The target is a DUF192 domain-containing protein from Candidatus Parvarchaeota.

Target sequence: MKERCDFYKNRKIIAKEVKYCRSFSSKVLGLMFTSSPGQGAFLPDVKDIHMNFVRFELRVIWLDKNFKVVHQTIARKWRLYNGPEEAQHVLELPVDKRYNIKVGDKLEIKIYGNKK

Starting nanobody, numbered sequentially along the chain: QVQLQESGGGLVQAGGSLRLSCTTSGFTSSLSSMSWFRQAPGEEREFVGAISWIDGSTYYADSVKGRFTISRDNAKNTFYLQMNSLKTEDTAVYYCAALVWWRGEKNRAKFDTYWGQGTQVTVSS

The predicted pose of the binder on its target:
Amino acid sequence: MKERCDFYKNRKIIAKEVKYCRSFSSKVLGLMFTSSPGQGAFLPDVKDIHMNFVRFELRVIWLDKNFKVVHQTIARKWRLYNGPEEAQHVLELPVDKRYNIKVGDKLEIKIYGNKK
Amino acid sequence: QVQLQESGGGLVQAGGSLRLSCTTSGFTSSLSSMSWFRQAPGEEREFVGAISWIDGSTYYADSVKGRFTISRDNAKNTFYLQMNSLKTEDTAVYYCAALVWWRGEKNRAKFDTYWGQGTQVTVSS
């Protein structure tokens, strides 16, 4: 089983079974070449993202070092998006689901799955 | 520094063919993908197609699928767009673009897009 993560706001789950992109190569790839965003992807220690070879739009959420939401947008295909200066991490989510996530929210993460 | 130069544009009759070239310099292992975009007067820049440097896969916009083919020649550092069955609506300035990546401060993944100057393609009826 590949690594996954869940996100919480005020101890309530808000995003579940998100792909955890631990390796540098997984951060470069993101959700490239997939047919579906699935439950999304989390890219730790990433500030800039690209949408090349990503077959769908994504809700992109930038988090600071304390997992506070500092910016979010809907990323269109074939574009590059740079995060604000204070951004430390990126959370990518499907656009066809609703998430109660606003700028200023502080999120908590739980990582699980195969850690070899 | 990364540099891209398009060539091969020109005037061609509808139904004809044209081959664009994009010669690259100043990068090697940091390249993620190469893309073609086009822009007609008064329009937004439109994606045409791309090839991944990671696994060689290609992808095309629906408007050109089956008519346009992307290829590369690594020995010449050249990236091509073969355009067949051209239509008047294919008239545009065509740009090649390179998405590059590198390992930045604090081991962050960093990306940038480099653009060529563009080459005019005009398809007459």

All structures and binding outcomes described here are computed, and none has been measured.

## Mutant 1: positions 51 and 108

With methionine in place of the nanobody's Ile51 (CDR2) and tyrosine in place of Arg108 (CDR3), predicted affinity decreases. Ile51 only grazes target Phe53, whereas Arg108 lies against target Gln88 and hydrogen-bonds to it. Losing that arginine is a plausible cost, but the mutant has no reliably modelled complex, and the two mutations cannot be separated. The starting design remains the baseline.

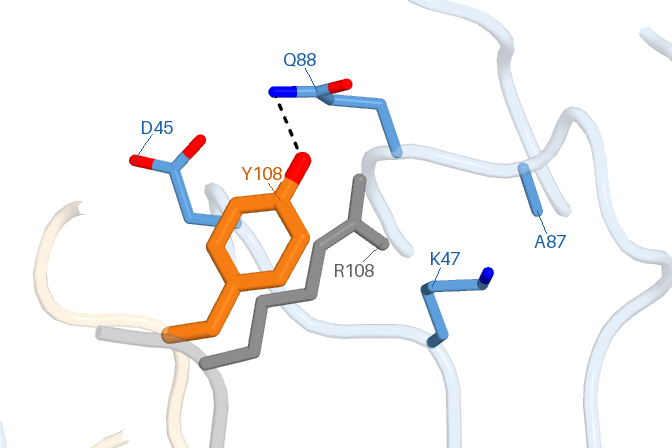
Tyrosine (orange) in place of Arg108 (gray), with target Asp45, Lys47, Ala87 and Gln88 in blue. These views use one predicted model apiece and draw its polar contacts as dashes; a bond that most other predictions lack is treated as absent in the text.

## Mutant 2: position 109

Leucine in place of Ala109 in CDR3 is predicted to stabilize the complex, and this mutant becomes the baseline. Alanine contacts only target Phe24. Leucine also reaches target Lys27, Val28 and Val46, while its backbone hydrogen-bonds to the target backbone at Asp45, Lys47 and Asp48. The longer aliphatic side chain probably fills space beside the target helix and seats the loop. This apparently outweighs the loss of the Arg108 hydrogen bond to target Gln88 and the Lys110 salt bridge to target Asp48.

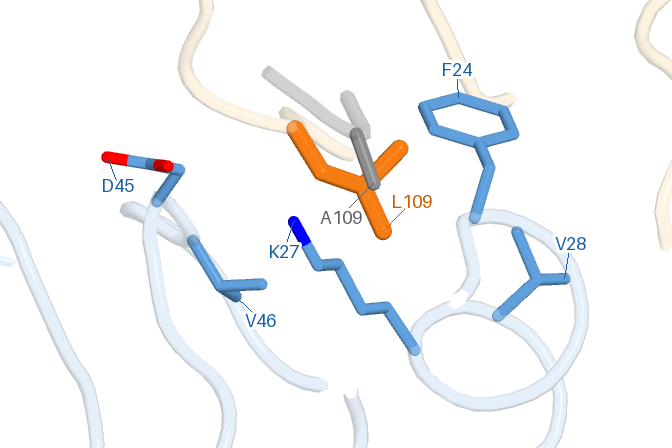
Leucine in place of Ala109, with target Phe24, Lys27, Val28, Asp45 and Val46.

## Mutant 3: positions 55 and 109

Arginine in place of Asp55 in CDR2, together with tyrosine in place of Leu109, is expected to hurt binding severely. Asp55 merely brushes target Phe33, while Leu109 is closely surrounded by target residues. A rigid aromatic ring may not fit where leucine does, although no dependable bound structure emerges and the charge reversal could also contribute. Neither mutation is kept.

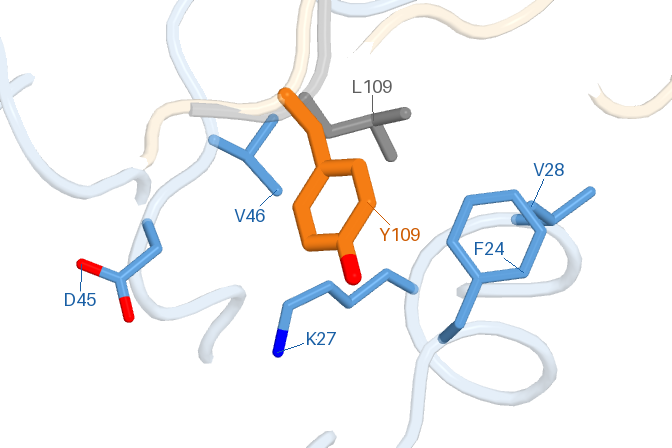
Tyrosine in place of Leu109, with target Phe24, Lys27, Val28 and Val46.

## Mutant 4: position 32

Predicted binding is improved by glutamine in place of Ser32 in CDR1. Serine makes only glancing contact with target His50, whereas glutamine rests against target Met32, and nanobody Ser57 gains contact with target Phe33. The added length seems to bring CDR1 within reach of this hydrophobic target loop. Gln32 joins the baseline.

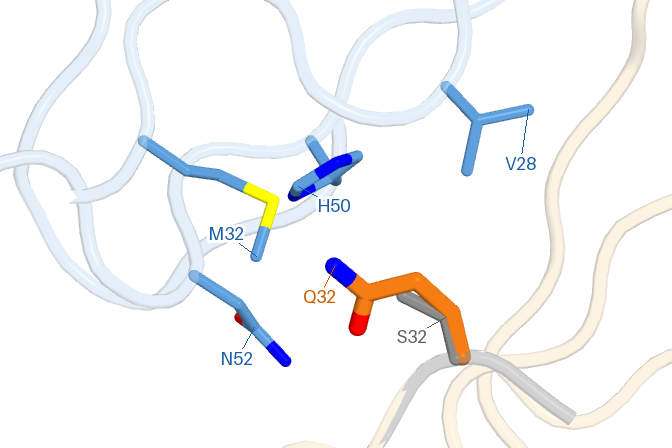
Glutamine in place of Ser32, with target Val28, Met32, His50 and Asn52.

## Mutant 5: position 99

Tyrosine in place of Leu99 in CDR3 is predicted to destabilize the complex greatly, so leucine stays. Leu99 sits against target His50 and Asn52. The mutant cannot be placed on the target with confidence, which leaves crowding by the larger ring as a reasonable but unconfirmed explanation.

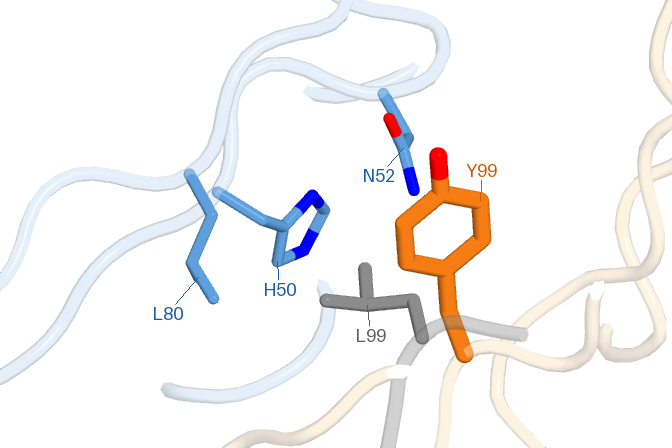
Tyrosine in place of Leu99, with target His50, Asn52 and Leu80.

## Mutant 6: position 50

With tyrosine in place of Ala50 in CDR2, predicted affinity decreases sharply. The alanine methyl group nestles against the rings of target Phe53 and Trp78, where there is probably little room for another ring. No credible bound arrangement is available to check this, and the baseline retains Ala50.

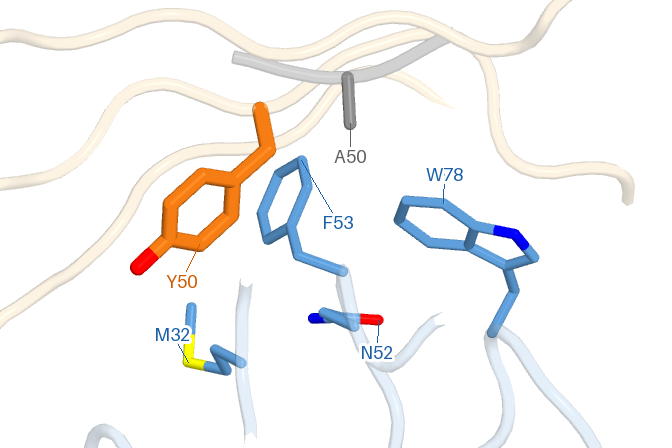
Tyrosine in place of Ala50, with target Met32, Asn52, Phe53 and Trp78.

## Mutant 7: position 32

Tyrosine in place of Gln32 greatly reduces predicted binding and is not adopted. The ring keeps the contact with target Met32 and adds target Val28 and His50. Although some contacts also form elsewhere, nanobody Ile54, Ser57 and Trp101 lose their hold on target Leu29, Phe33 and Val28, respectively. A bulky residue here may gain its own contacts by displacing its neighbours.

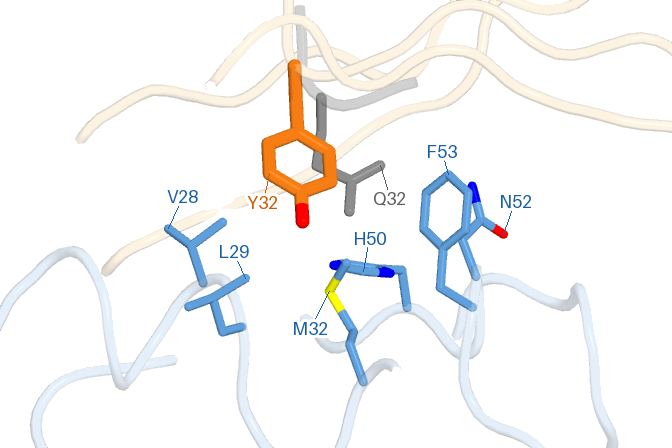
Tyrosine in place of Gln32, with target Val28, Leu29, Met32 and His50.

## Mutant 8: positions 103 and 108

Two CDR3 mutations, tyrosine in place of Arg103 and proline in place of Arg108, are predicted to destabilize the complex severely. Position 103 contacts target Phe24 either way. In the baseline, Arg108 forms a salt bridge with target Glu85 and hydrogen-bonds to the backbone of target Glu85 and Ala87. Proline lies against target Asp45, Val46 and Lys47 but has neither a charge nor a hydrogen-bond donor. The lost polar bonds are a likely cause, though neither mutation is tested alone. Both are discarded.

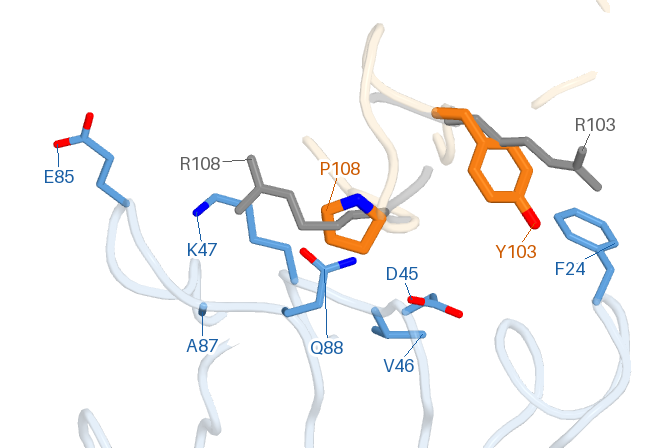
Proline in place of Arg108 and tyrosine in place of Arg103, with target Phe24, Lys47, Glu85 and Gln88.

## Mutant 9: positions 33 and 110

With threonine in place of Ser33 in CDR1 and arginine in place of Lys110 in CDR3, predicted binding is essentially unchanged. Threonine preserves the hydrogen bond to target Asn52 and adds packing against that residue and target Phe53. Arginine, like lysine, lies near the positive charge of target Lys47, but also forms a salt bridge with target Asp48. The contacts do not explain why these additions bring no net gain, and the baseline stands.

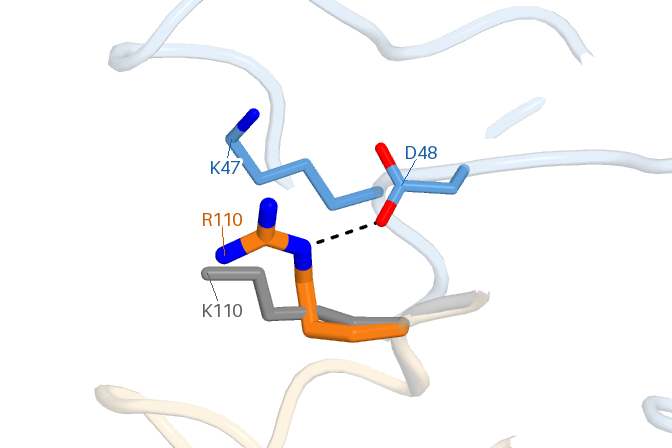
Arginine in place of Lys110, with target Lys47 and Asp48.

## Mutant 10: position 50

Valine in place of Ala50 is expected to hurt binding. It meets target Phe53 and Trp78 as alanine does, but among several shifts elsewhere, framework Phe47 loses target Trp78 and nanobody Leu99 moves from target Asn52 to Leu80. Together with the larger penalty for tyrosine, this suggests a tight space in which even modest bulk disturbs the fit. Alanine is retained.

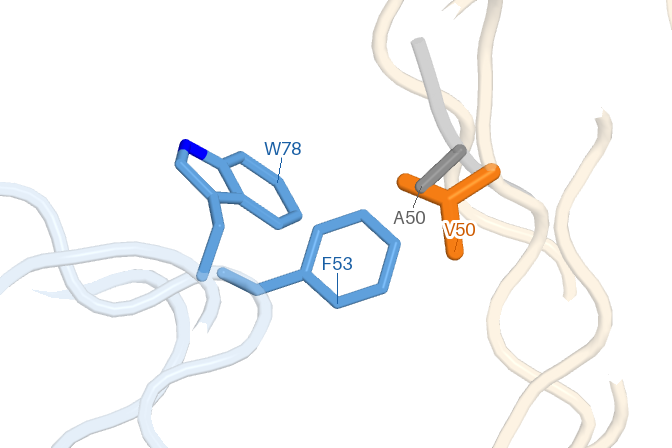
Valine in place of Ala50, with target Phe53 and Trp78.

## Mutant 11: position 110

With arginine in place of Lys110 as the sole mutation, predicted affinity increases, and Arg110 enters the baseline. The salt bridge with target Asp48 appears again, presumably because the guanidinium group reaches a carboxylate that lysine misses. The like charge of target Lys47 remains close. Comparison with mutant 9 implies that Thr33 cancels this benefit despite its added contacts.

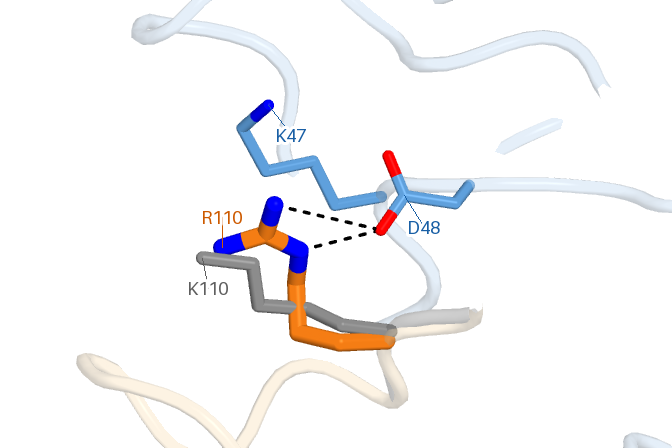
Arginine in place of Lys110, with target Lys47 and Asp48.

## Mutant 12: positions 108 and 113

Histidine in place of Arg108 and isoleucine in place of Thr113, both in CDR3, reduce predicted binding. Histidine hydrogen-bonds to target Gln88 but gives up the salt bridge with target Glu85 and the bonds to the Glu85 and Ala87 backbone. Isoleucine settles against target Leu80, which threonine scarcely reaches. The new contacts seem not to repay the loss of the arginine network, and the pair is set aside.

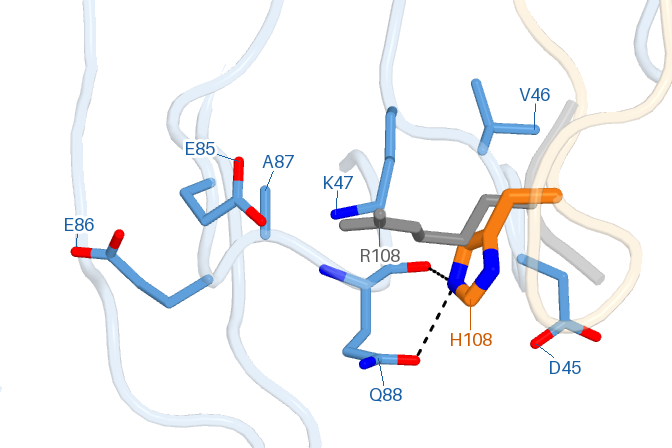
Histidine in place of Arg108, with target Lys47, Glu85, Ala87 and Gln88.

## Mutant 13: positions 32 and 55

Valine in place of Gln32, combined with leucine in place of Asp55, is expected to help binding. Valine keeps the contact with target Met32 and adds target Val28, while leucine makes fuller contact with target Phe33 than aspartate does. Each puts a nonpolar side chain against a nonpolar surface, so either or both could account for the gain. Both pass into the baseline.

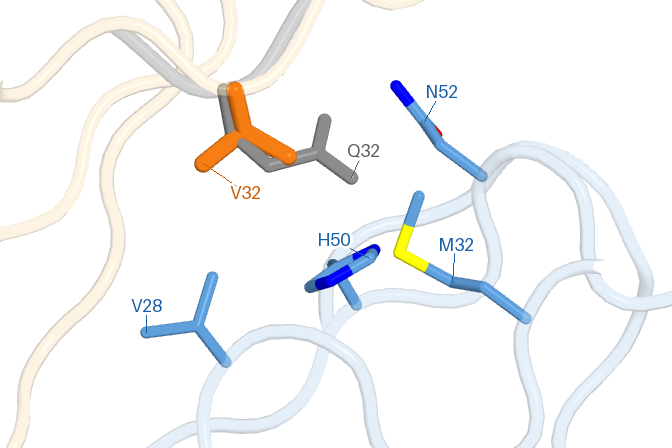
Valine in place of Gln32, with target Val28, Met32, His50 and Asn52.

## Mutant 14: positions 111 and 113

When CDR3 carries leucine in place of Phe111 and aspartate in place of Thr113, predicted affinity decreases. Leucine preserves the backbone hydrogen bond to target Asp48 and the contacts along that strand through His50, but trades target Val28 for Leu80. Aspartate finds no lasting partner. Nanobody Trp101 and Leu109 also lose target Phe24 and Val28, respectively. The phenyl ring may help hold CDR3 against the target helix, although a charge introduced near Leu80 could also be costly. The baseline is unchanged.

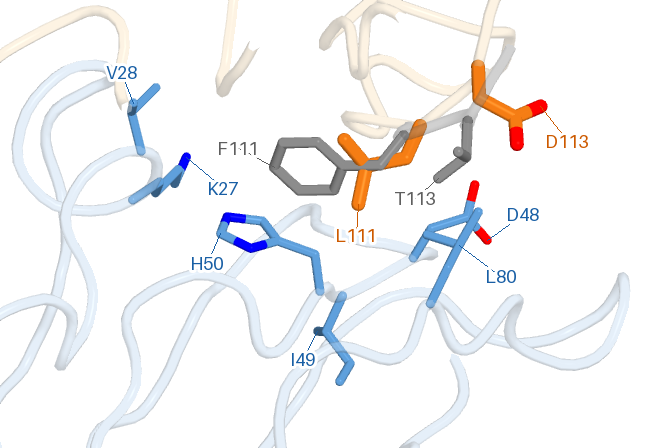
Leucine in place of Phe111 and aspartate in place of Thr113, with target Val28, Asp48, His50 and Leu80.

## Mutant 15: positions 32 and 55

Isoleucine in place of Val32 and asparagine in place of Leu55 are together predicted to stabilize the complex, and both are carried forward. Isoleucine contacts target Val28 but no longer Met32, and asparagine maintains the contact with target Phe33. Nanobody Ile54 now engages target Leu29 and Met32, while Leu109 loses target Val28. The benefit may come indirectly from a better-seated CDR2, and it cannot be assigned to either mutation alone.

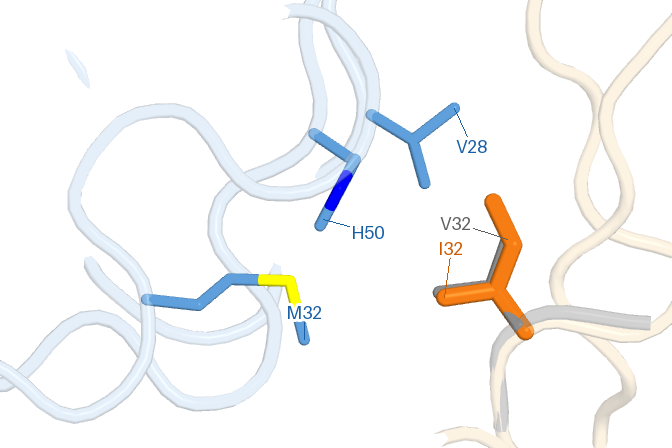
Isoleucine in place of Val32, with target Val28, Met32 and His50.

## Mutant 16: position 59

Phenylalanine in place of Tyr59 in CDR2 leaves predicted binding about the same. Both rings lie against target Phe53 and Trp78, suggesting that the aromatic surface does the work and the hydroxyl adds little. The baseline keeps tyrosine.

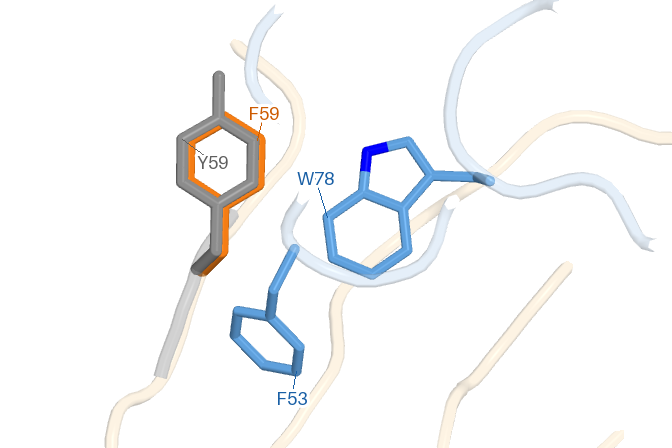
Phenylalanine in place of Tyr59, with target Phe53 and Trp78.

## Mutant 17: positions 109 and 113

With aspartate in place of Leu109 and proline in place of Thr113, predicted binding is greatly reduced. Aspartate would put a charge where leucine meets hydrophobic target Phe24 and Val46. Thr113 hardly contacts target Leu80, but proline there could distort the CDR3 backbone. Without a trustworthy model of the complex, both explanations remain conjecture, and neither mutation is kept.

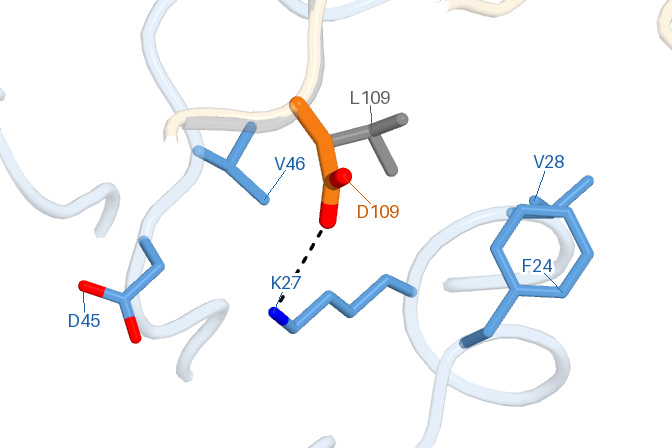
Aspartate in place of Leu109, with target Phe24, Lys27, Val28, Asp45 and Val46.

## The resulting design

The best design overall is mutant 15, whose predicted binding is greatly improved over the start and whose interface is modelled with confidence. It carries isoleucine in place of Ser32, asparagine in place of Asp55, leucine in place of Ala109 and arginine in place of Lys110.

Final sequence: QVQLQESGGGLVQAGGSLRLSCTTSGFTSSLISMSWFRQAPGEEREFVGAISWINGSTYYADSVKGRFTISRDNAKNTFYLQMNSLKTEDTAVYYCAALVWWRGEKNRLRFDTYWGQGTQVTVSS

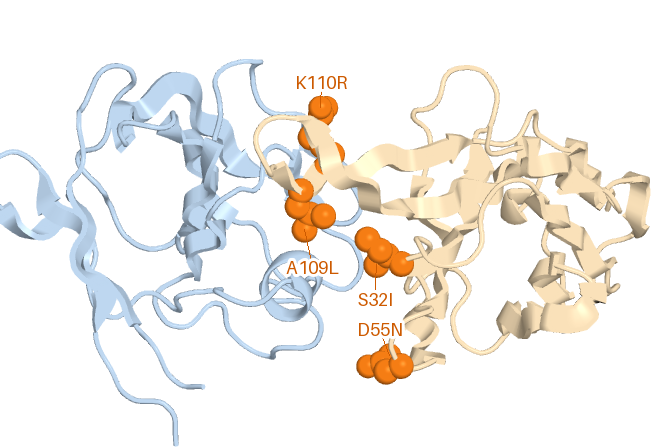
The final complex, with the target in pale blue, the nanobody in pale orange and side chains that differ from the start as orange spheres.

## What the target wants from a binder

The predictions favor a CDR3 that combines hydrophobic packing with specific polar bonds. Leucine suits position 109, beside target Phe24 and Val46, and arginine suits position 110, opposite target Asp48; a single mutation supports each. Paired mutations give less direct support for keeping Arg108 near target Glu85 and Phe111 between target Val28 and His50.

In CDR1 and CDR2, the predictions favor a medium-sized side chain at position 32, with isoleucine against target Val28 in the best design, and serine at 33 to hydrogen-bond with target Asn52. Target Phe53 and Trp78 are best matched by a small residue at nanobody position 50 and either tyrosine or phenylalanine at 59. Position 55 accommodates uncharged leucine or asparagine beside target Phe33, though its own contribution is never isolated.

The predictions disfavor tyrosine at nanobody positions 32, 50 and 99, and even valine at 50. Tyrosine or aspartate at 109 and all tested replacements at 108 and 113 also fare poorly, always alongside another mutation. Added bulk is expected to help only where there is room for it, since a side chain can gain contacts while its neighbours lose theirs.